# An antibody Fv against ferrous iron transport protein A

An arginine, the second of an adjacent pair on a helix, is the landmark of this site on ferrous iron transport protein A from unclassified Bacillota. Around it lie more arginines and a strand bearing a tryptophan. All structures and effects of sequence changes here are inferred from a computational model, not measured.

Target: MDIWLSLDRLRAGQRGTVEKIGLTGPLGRRLTDLGLVEGTRVACRMTAPRGDPLAFELRGTVIALRASDARRILCRLEG

Starting Fv: VH: QVQLVQSGAEVKKPGASVKVSCKASGYTFTDHDMHWVRQAPGQGLEWMGETDLEDDQPTYNEKFKGKATMTRDTSTSTAYMELSSLRSEDTAVYYCTIDDYPGTQLFYWGQGTLVTVSS VL: DIVMTQTPLSLSVTPGQPASISCRSSQSSLQYGPDDGLEWYLQKPGQSPKLLIYKVSNRFSGVPDRFSGSGSGTGFTLKISRVEAEDVGVYYCFQEFFLTYTFGGGTKLEIK

Backbone model:
């Protein structure tokens, strides 16, 4: 059974495959330009002590997202 | 001091629309997403949807898509929820409430607005 | 869609006695990771709901320590170690999963 979770629920060292992106405004467009699309593999590299913001690696680039933005991206947890 | 002050009670006829307001104060308006929850007379709580902090696209409970429209005006720190094509089943108290994600969810609630739909 | 089922629908408790309220989710929290967005709310008569417990077991600011939450997976419990008259009202569990938020049906607590 696949495990589905929003991106902000990944912990450091976990990886997921993007399934759905619920961001449609300026940030969503910017993330699309950086290659965050359905099917993109992302890895959680770290979370700040309060769980916000989070750092994600995708296609060799590291981006930071607030939890309130990352919650709008659904992924399927990898192995 | 956080406050969420909702507009007053409304009495409407079937087929009309109503727009409920929720004015926020005591915090930076965009720090907390605004949610709407309804409670029909004698019934439990039902989540209707939320307005976003950074995106103009709200998220709706599927049950209320096409019925409810949620907007906000950051210049007045006010959220709005409009119900269209009112039916008697829409009679309820409507609450605005804010989250503190990723910490808590709905930590502060408005006083509620009774909308009565009767012929 | 997540369905949250609360039991019992109501209970009547003698002051000073314990109370226990259960909430069952149709979807396992294991599919959503180890930290659930499971919360408990109390709506006292004539009032707006108030947050009691967040993230399964954490008491919100100002909530007495006689309230405790526990659970994992699909089953969650709110316990009141010694019920007081001020605890009267309807208790709701609440869960979030990918921008979908669901309340349980509610449990009415009354004093005998």
């Amino acid at each position: 059974m696949d495990i589905w979770l929003s991106l902000d629920r990944l912990r450091a060292g976990q990886r997921g495959t993007v399934e759905k992106i619920g961001l449609t405004g300026p940030l969503g467009r910017r993330l699309t330009d950086l290659g965050l699309v359905e099917g993109t593999r992302v890895a959680c590299r770290m979370t700040a002590p309060r769980g916000d913001p989070l750092a994600f690696e995708l296609r060799g680039t590291v981006i930071a997202l607030r939890a309130s933005d990352a919650r709008r991206i659904l992924c399927r947890l990898e192995g | 001091q956080v406050q969420l002050v909702q507009s007053g009670a409304e009495v409407k006829k079937p087929g009309a629309s109503v727009k409920v307001s929720c004015k926020a104060s005591g915090y930076t308006f965009t720090d907390h997403d605004m949610h709407w929850v309804r409670q029909a007379p004698g019934q439990g709580l039902e989540w209707m949807g939320e307005t976003d902090l950074e995106d103009d696209q709200p998220t709706y409970n599927e049950k209320f898509k096409g019925k409810a429209t949620m907007t906000r005006d950051t210049s007045t720190s006010t959220a709005y929820m409009e119900l269209s094509s009112l039916r008697s089943e829409d009679t309820a108290v409507y609450y605005c409430t804010i989250d503190d994600y990723p910490g808590t969810q709905l930590f502060y609630w408005g006083q509620g607005t009774l909308v009565t739909v009767s012929s | 869609d997540i369905v949250m089922t609360q039991t019992p629908l109501s209970l009547s408790v003698t002051p000073g006695q314990p109370a226990s309220i259960s909430c069952r989710s149709s979807q396992s929290s294991l599919q959503y990771g180890p930290d659930d967005g499971l919360e408990w709310y109390l709506q006292k008569p004539g009032q707006s709901p108030k947050l009691l417990i967040y993230k399964v077991s954490n008491r919100f600011s100002g909530v007495p320590d006689r309230f405790s939450g526990s659970g994992s997976g699909t089953g969650f419990t709110l316990k009141i170690s010694r019920v007081e008259a001020e605890d009267v009202g309807v208790y709701y569990c609440f869960q979030e999963f990918f921008l979908t938020y669901t309340f349980g049906g509610g449990t009415k607590l009354e004093i005998k």

Binder residues carry H: (heavy) or L: (light), and target residues have no prefix. Numbering is sequential along each chain. Each variant is compared with the baseline, the best design so far.

At the start, H:Asp33, H:Glu50 and H:Asp99 form salt bridges with the Arg71–Arg72 pair, while L:Phe98 packs against Lys20, Arg72, Ile73 and Leu74.

## The Thr24 loop and the arginine pair

The first variant combines H:Q57E, H:P58L and L:G37L, and is predicted to strengthen binding. H:Glu57 keeps the glutamine's hydrogen bond to Thr24, adds bonds to the Thr24 and Gly25 backbone, and packs against Leu23 and Arg72. A carboxylate suits backbone NH groups, which may explain the fit. L:Leu37 packs on Arg9, which glycine only grazed, while H:Leu58 makes no lasting contact. All three changes enter the baseline.

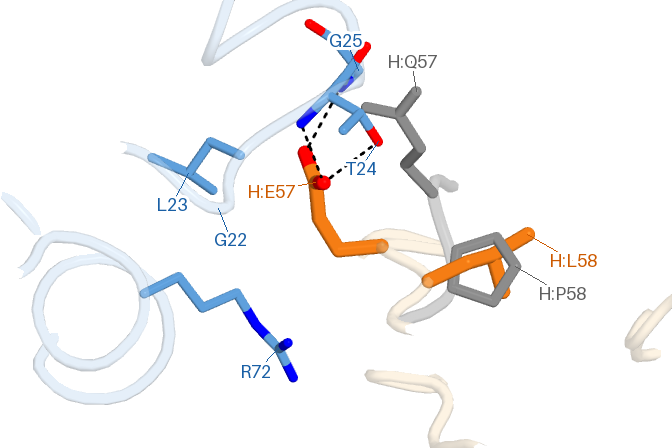
H:Q57E and H:P58L near Leu23, Thr24, Gly25 and Arg72, with the old binder overlaid on the new pose (old side chains gray, new orange, target blue). Only one of the repeated predictions is pictured each time, with dashes for its possible hydrogen bonds; the text follows the consensus of the predictions, so the two can differ.

With H:D52Y, L:D35Q, L:F97L and L:Y101D, binding is far less likely, by the model, and no reliable pose emerges. The changes remove the side chains that paired with Arg72 (H:Asp52) and hydrogen-bonded to Arg71 (L:Tyr101), but their effects cannot be separated.

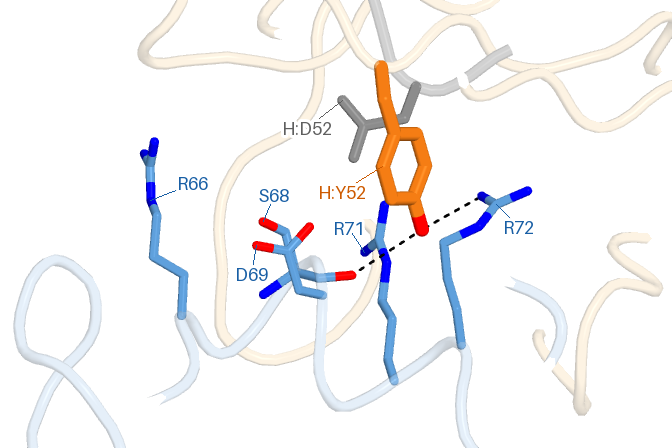
H:D52Y beside Arg66, Asp69, Arg71 and Arg72.

H:D33E, H:D52W and L:F98Q weaken the modelled interaction. H:Glu33 keeps the charge but loses the salt bridges to both arginines, suggesting that length matters. H:Trp52 trades a salt bridge to Arg72 for packing, and L:Gln98 only brushes the surface near Leu74 that phenylalanine covered.

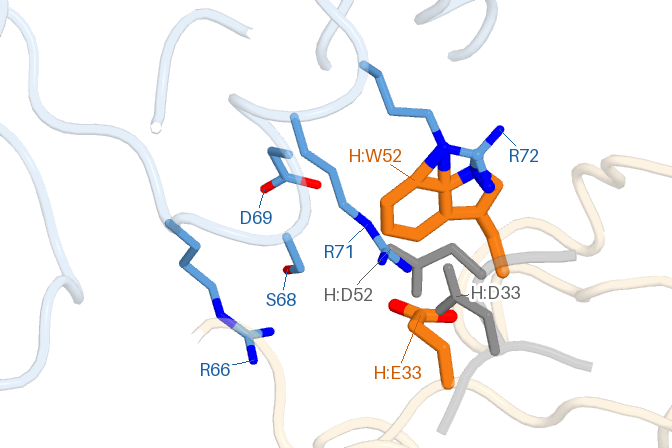
H:D52W and H:D33E near Ser68, Arg71 and Arg72.

Combining H:Y101F, L:F97H, L:F98Y and L:L99M is predicted to impair binding. H:Phe101 still packs but lacks the hydroxyl and the hydrogen bond to Asp8, and H:Asp52 loses Arg72. L:Tyr98 adds a bond to the Arg72 backbone, L:Met99 packs as leucine did, and position L:97 stays out of contact.

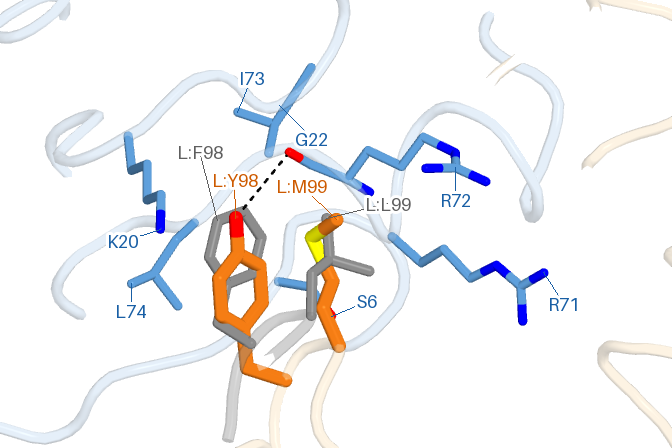
L:F98Y and L:L99M near Lys20, Arg72 and Leu74.

The modelled interaction also gets weaker with H:Y101D, L:L37Y and L:Y101R. H:Asp101 gives up the tyrosine's contacts with Asp8 and Arg71, while L:Tyr37 still packs on Arg9. L:Arg101 puts positive charge beside Arg71, possibly disturbing the heavy-chain aspartates, several of which lose salt bridges.

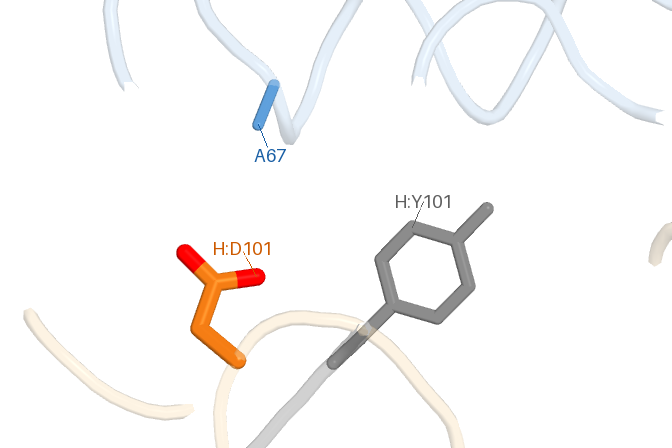
H:Y101D near Ala67, with the old binder overlaid on the new pose.

## The Trp4 strand and Arg9

H:L58I with L:Y32F leaves predicted binding about the same. Position H:58 still has no stable contact. L:Phe32 loses most of the tyrosine's packing on Trp4 and Leu74, so that packing seems to contribute little.

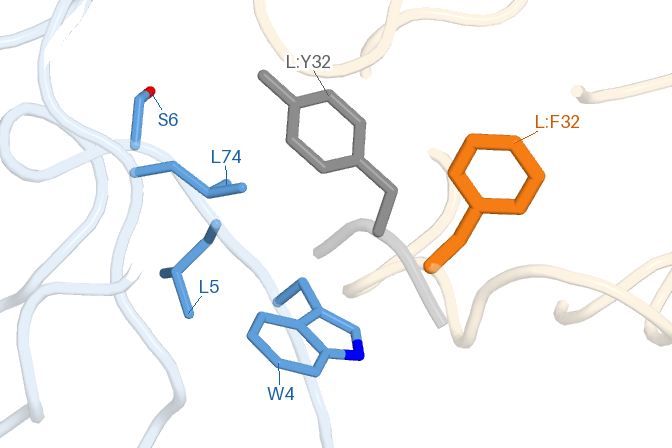
L:Y32F near Trp4 and Leu74.

A variant carrying H:E54D, L:G33S, L:L37F and L:F97L is less likely to bind, by the model. The changed positions keep their roles: H:Asp54 pairs with Arg66, L:Ser33 bonds backbone to backbone with Trp4, L:Phe37 packs on Arg9, and L:Leu97 stays clear. Elsewhere, H:Asp52 loses Arg72 and L:Gln31 its Trp4 packing, for no evident reason.

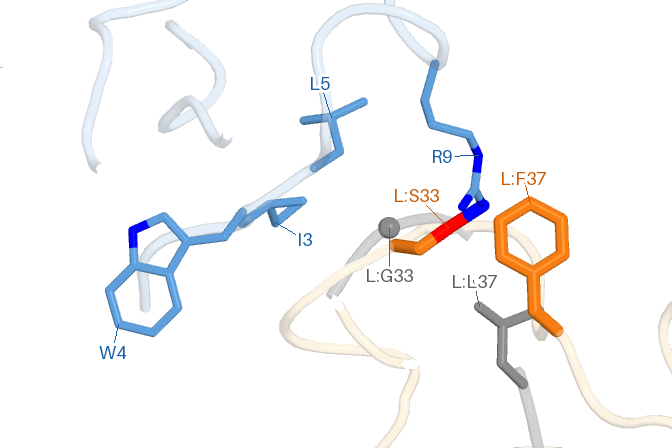
L:G33S and L:L37F near Trp4 and Arg9.

L:Q31E and L:Y101F make little difference to predicted binding. L:Glu31 loses packing on Met1 and Trp4 but retains the backbone bond to Trp4, which needs no particular side chain. L:Phe101 forfeits the hydrogen bond to Arg71, apparently a dispensable one here.

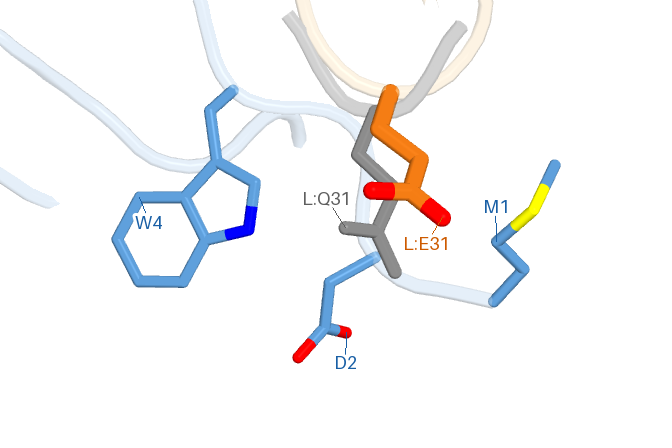
L:Q31E near Met1 and Trp4.

## Ser68 and the surrounding arginines

Pairing H:D33N with L:F98Y is predicted to improve binding. H:Asn33 exchanges its salt bridges for a hydrogen bond to Ser68. H:Glu50 shifts from Arg72 to Arg71, and H:Asp52 from Arg72 to Arg66 and Ser68. L:Tyr98 keeps most of the ring packing and bonds to the Gly22 and Arg72 backbone. That tyrosine also appeared in a weaker variant, so its benefit may depend on context. Both changes join the baseline.

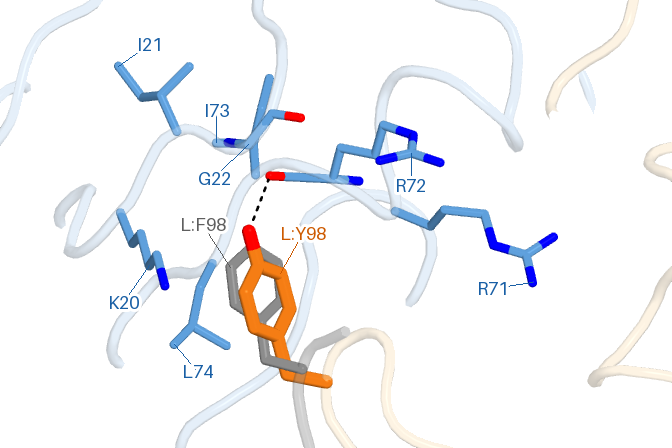
L:F98Y near Lys20, Gly22, Arg72 and Leu74.

H:D55Y and H:E57Q make the modelled interaction much weaker. H:Tyr55 packs on Leu27 in place of the aspartate's salt bridge to Arg66. H:Gln57 holds Thr24 but loses the Gly25 backbone, consistent with a preference for glutamate. H:Asn33 and H:Asp52 also release Ser68.

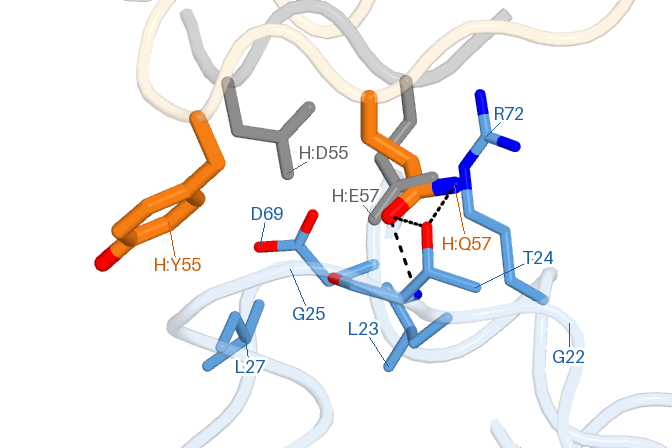
H:E57Q and H:D55Y near Thr24, Gly25, Leu27 and Arg72.

Together, H:Y101W, L:E96D, L:Y98D and L:Y101Q are predicted to impair binding severely, leaving no dependable pose. In the baseline, H:Tyr101 packs on Ala67 and bonds to the Ser68 backbone and Arg71. Tryptophan may fit poorly there, and aspartate cannot replace the ring of L:Tyr98.

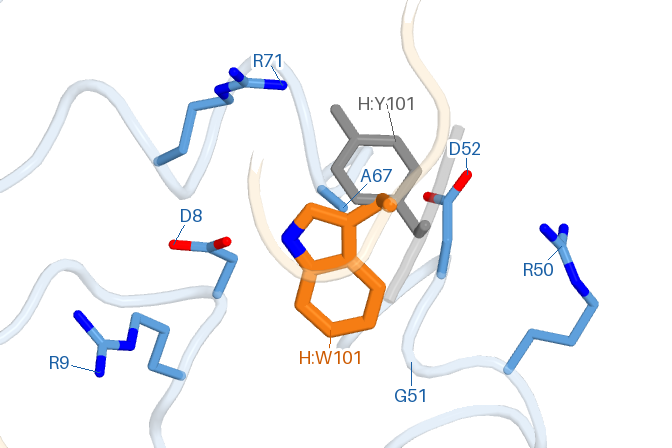
H:Y101W overlaid on the earlier design's pose, near Asp8, Arg50, Ala67 and Arg71.

Binding is again far less likely, by the model, with H:N33W, H:E54F, H:L58G and H:D99N, and the pose is uncertain. Large rings replace the polar partners of Ser68 and Arg66, while H:Asn99 lacks the charge that paired with Arg71. Any of these could be responsible.

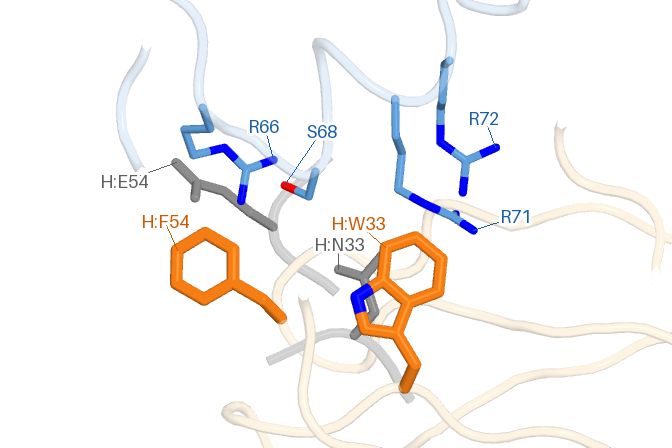
H:N33W and H:E54F near Arg66, Ser68, Arg71 and Arg72.

H:Y101F plus L:Y98R is predicted to weaken binding sharply. With no trustworthy pose, the explanation is tentative: H:Phe101 has no hydroxyl to offer around Ser68 and Arg71, and L:Arg98 would bring positive charge toward Lys20 and Arg72.

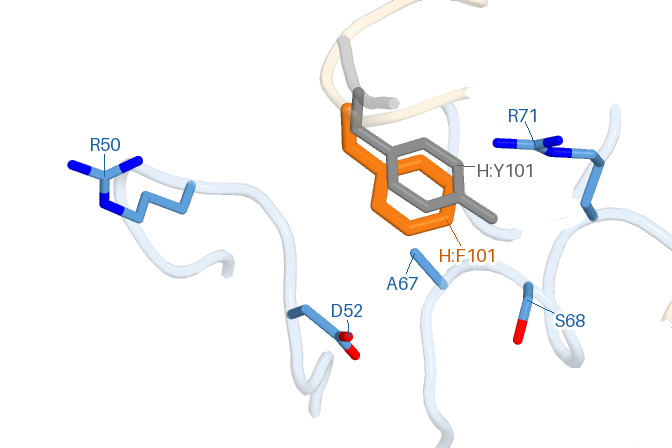
H:Y101F near Ala67, Ser68 and Arg71.

The set H:D52Y, H:Y101D, L:P34Y and L:L37F gives a weaker modelled interaction. H:Tyr52 packs against and bonds to both Arg71 and Arg72, but gives up the Arg66 salt bridge. H:Asp101 again has no lasting contact, and H:Asp99 loses Arg71. The light-chain rings add little to the existing contacts around Arg9.

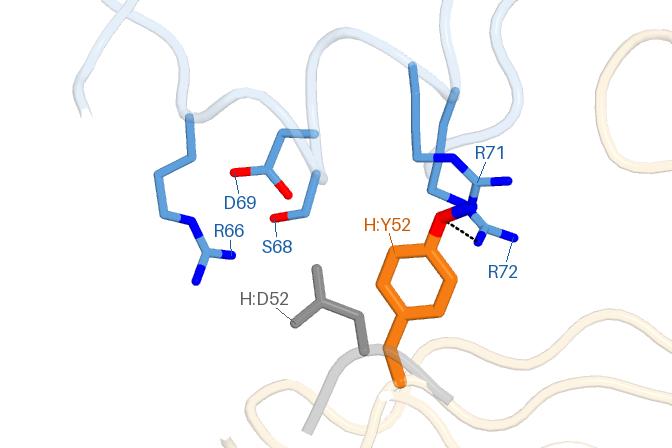
H:D52Y near Arg66, Ser68, Arg71 and Arg72.

H:N33Q, H:E57R and L:Q31S are predicted to impair binding greatly. H:Arg57 abandons the Thr24 loop and pairs with Asp69, close to the like charges of Arg66 and Arg72. The longer H:Gln33 loses the Ser68 bond, whereas L:Ser31 preserves the backbone link to Trp4.

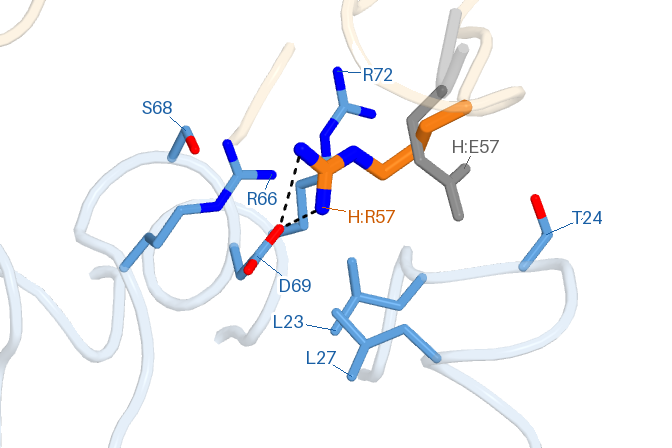
H:E57R near Thr24, Arg66, Asp69 and Arg72.

## The rim near Arg66 and Arg9

With H:L53P, H:E54K, H:D55E and L:Y32N, the modelled interaction gets stronger. L:Asn32 hydrogen-bonds to Arg9 through backbone and side chain, where tyrosine made only glancing contact, a plausible source of the gain. H:Glu55 packs on Leu27, and H:Pro53 stays out of contact. Positions H:54 and H:55 both lose salt bridges to Arg66, and H:Lys54 packs against it despite their like charge, so charge pairing does not explain this result. All four changes enter the baseline.

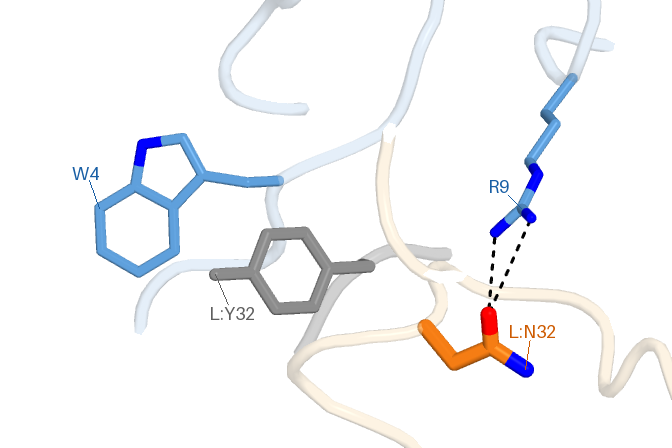
L:Y32N near Trp4 and Arg9.

Predicted binding is essentially unchanged by H:F107Y and L:V56A. Neither position has a steady target contact before or after.

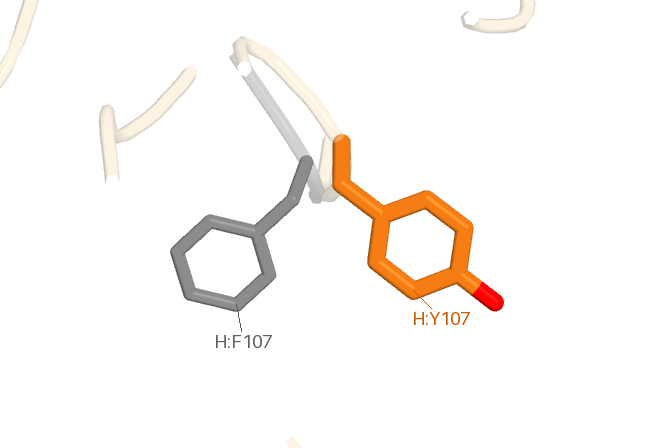
H:F107Y, with no target residue close enough to draw.

H:H35E with H:K54W makes binding much less likely, by the model, and yields no credible pose. H:His35 only grazed Arg71, but acid there might unsettle nearby carboxylates. Tryptophan may also be too bulky beside Arg66.

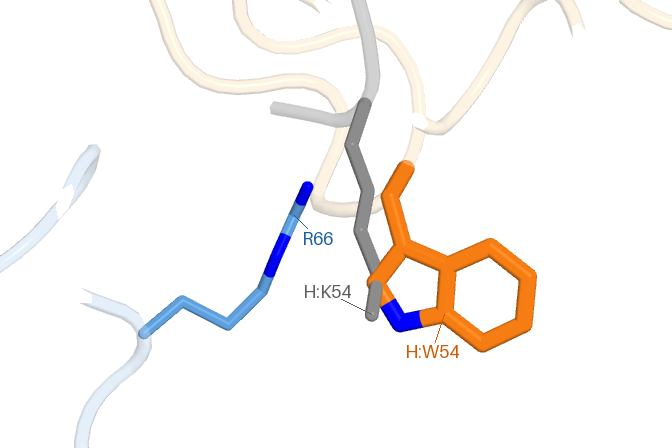
H:K54W beside Arg66.

## The whole interface

The best design carries H:D33N, H:L53P, H:E54K, H:D55E, H:Q57E, H:P58L, L:Y32N, L:G37L and L:F98Y. Its modelled interface is confident, and it is predicted to bind far better than the start.

Final Fv: VH: QVQLVQSGAEVKKPGASVKVSCKASGYTFTDHNMHWVRQAPGQGLEWMGETDPKEDELTYNEKFKGKATMTRDTSTSTAYMELSSLRSEDTAVYYCTIDDYPGTQLFYWGQGTLVTVSS VL: DIVMTQTPLSLSVTPGQPASISCRSSQSSLQNGPDDLLEWYLQKPGQSPKLLIYKVSNRFSGVPDRFSGSGSGTGFTLKISRVEAEDVGVYYCFQEFYLTYTFGGGTKLEIK

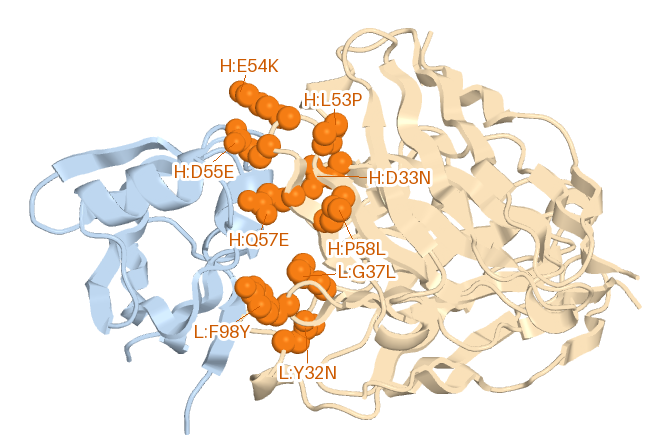
The final complex, with target pale blue, binder pale orange and side chains differing from the start as orange spheres.

Since changes came in groups, individual preferences remain inferences. The predictions favor acids at H:50 and H:99 for Arg71, aspartate at H:52 for Arg66, and glutamate at H:57 for the Thr24 loop. They favor tyrosines at H:101 and L:98, where rings pack and polar groups reach the target backbone, and a short amide at H:33 for Ser68. Arg9 suits asparagine at L:32 and leucine at L:37.

The predictions disfavor replacing H:Tyr101, losing the ring at L:98, placing large aromatics at H:33, H:52, H:54 or H:55, and bringing arginines near Arg71 and Arg72. On this basic surface, well-placed acids and hydrogen bonds appear to matter more than net negative charge.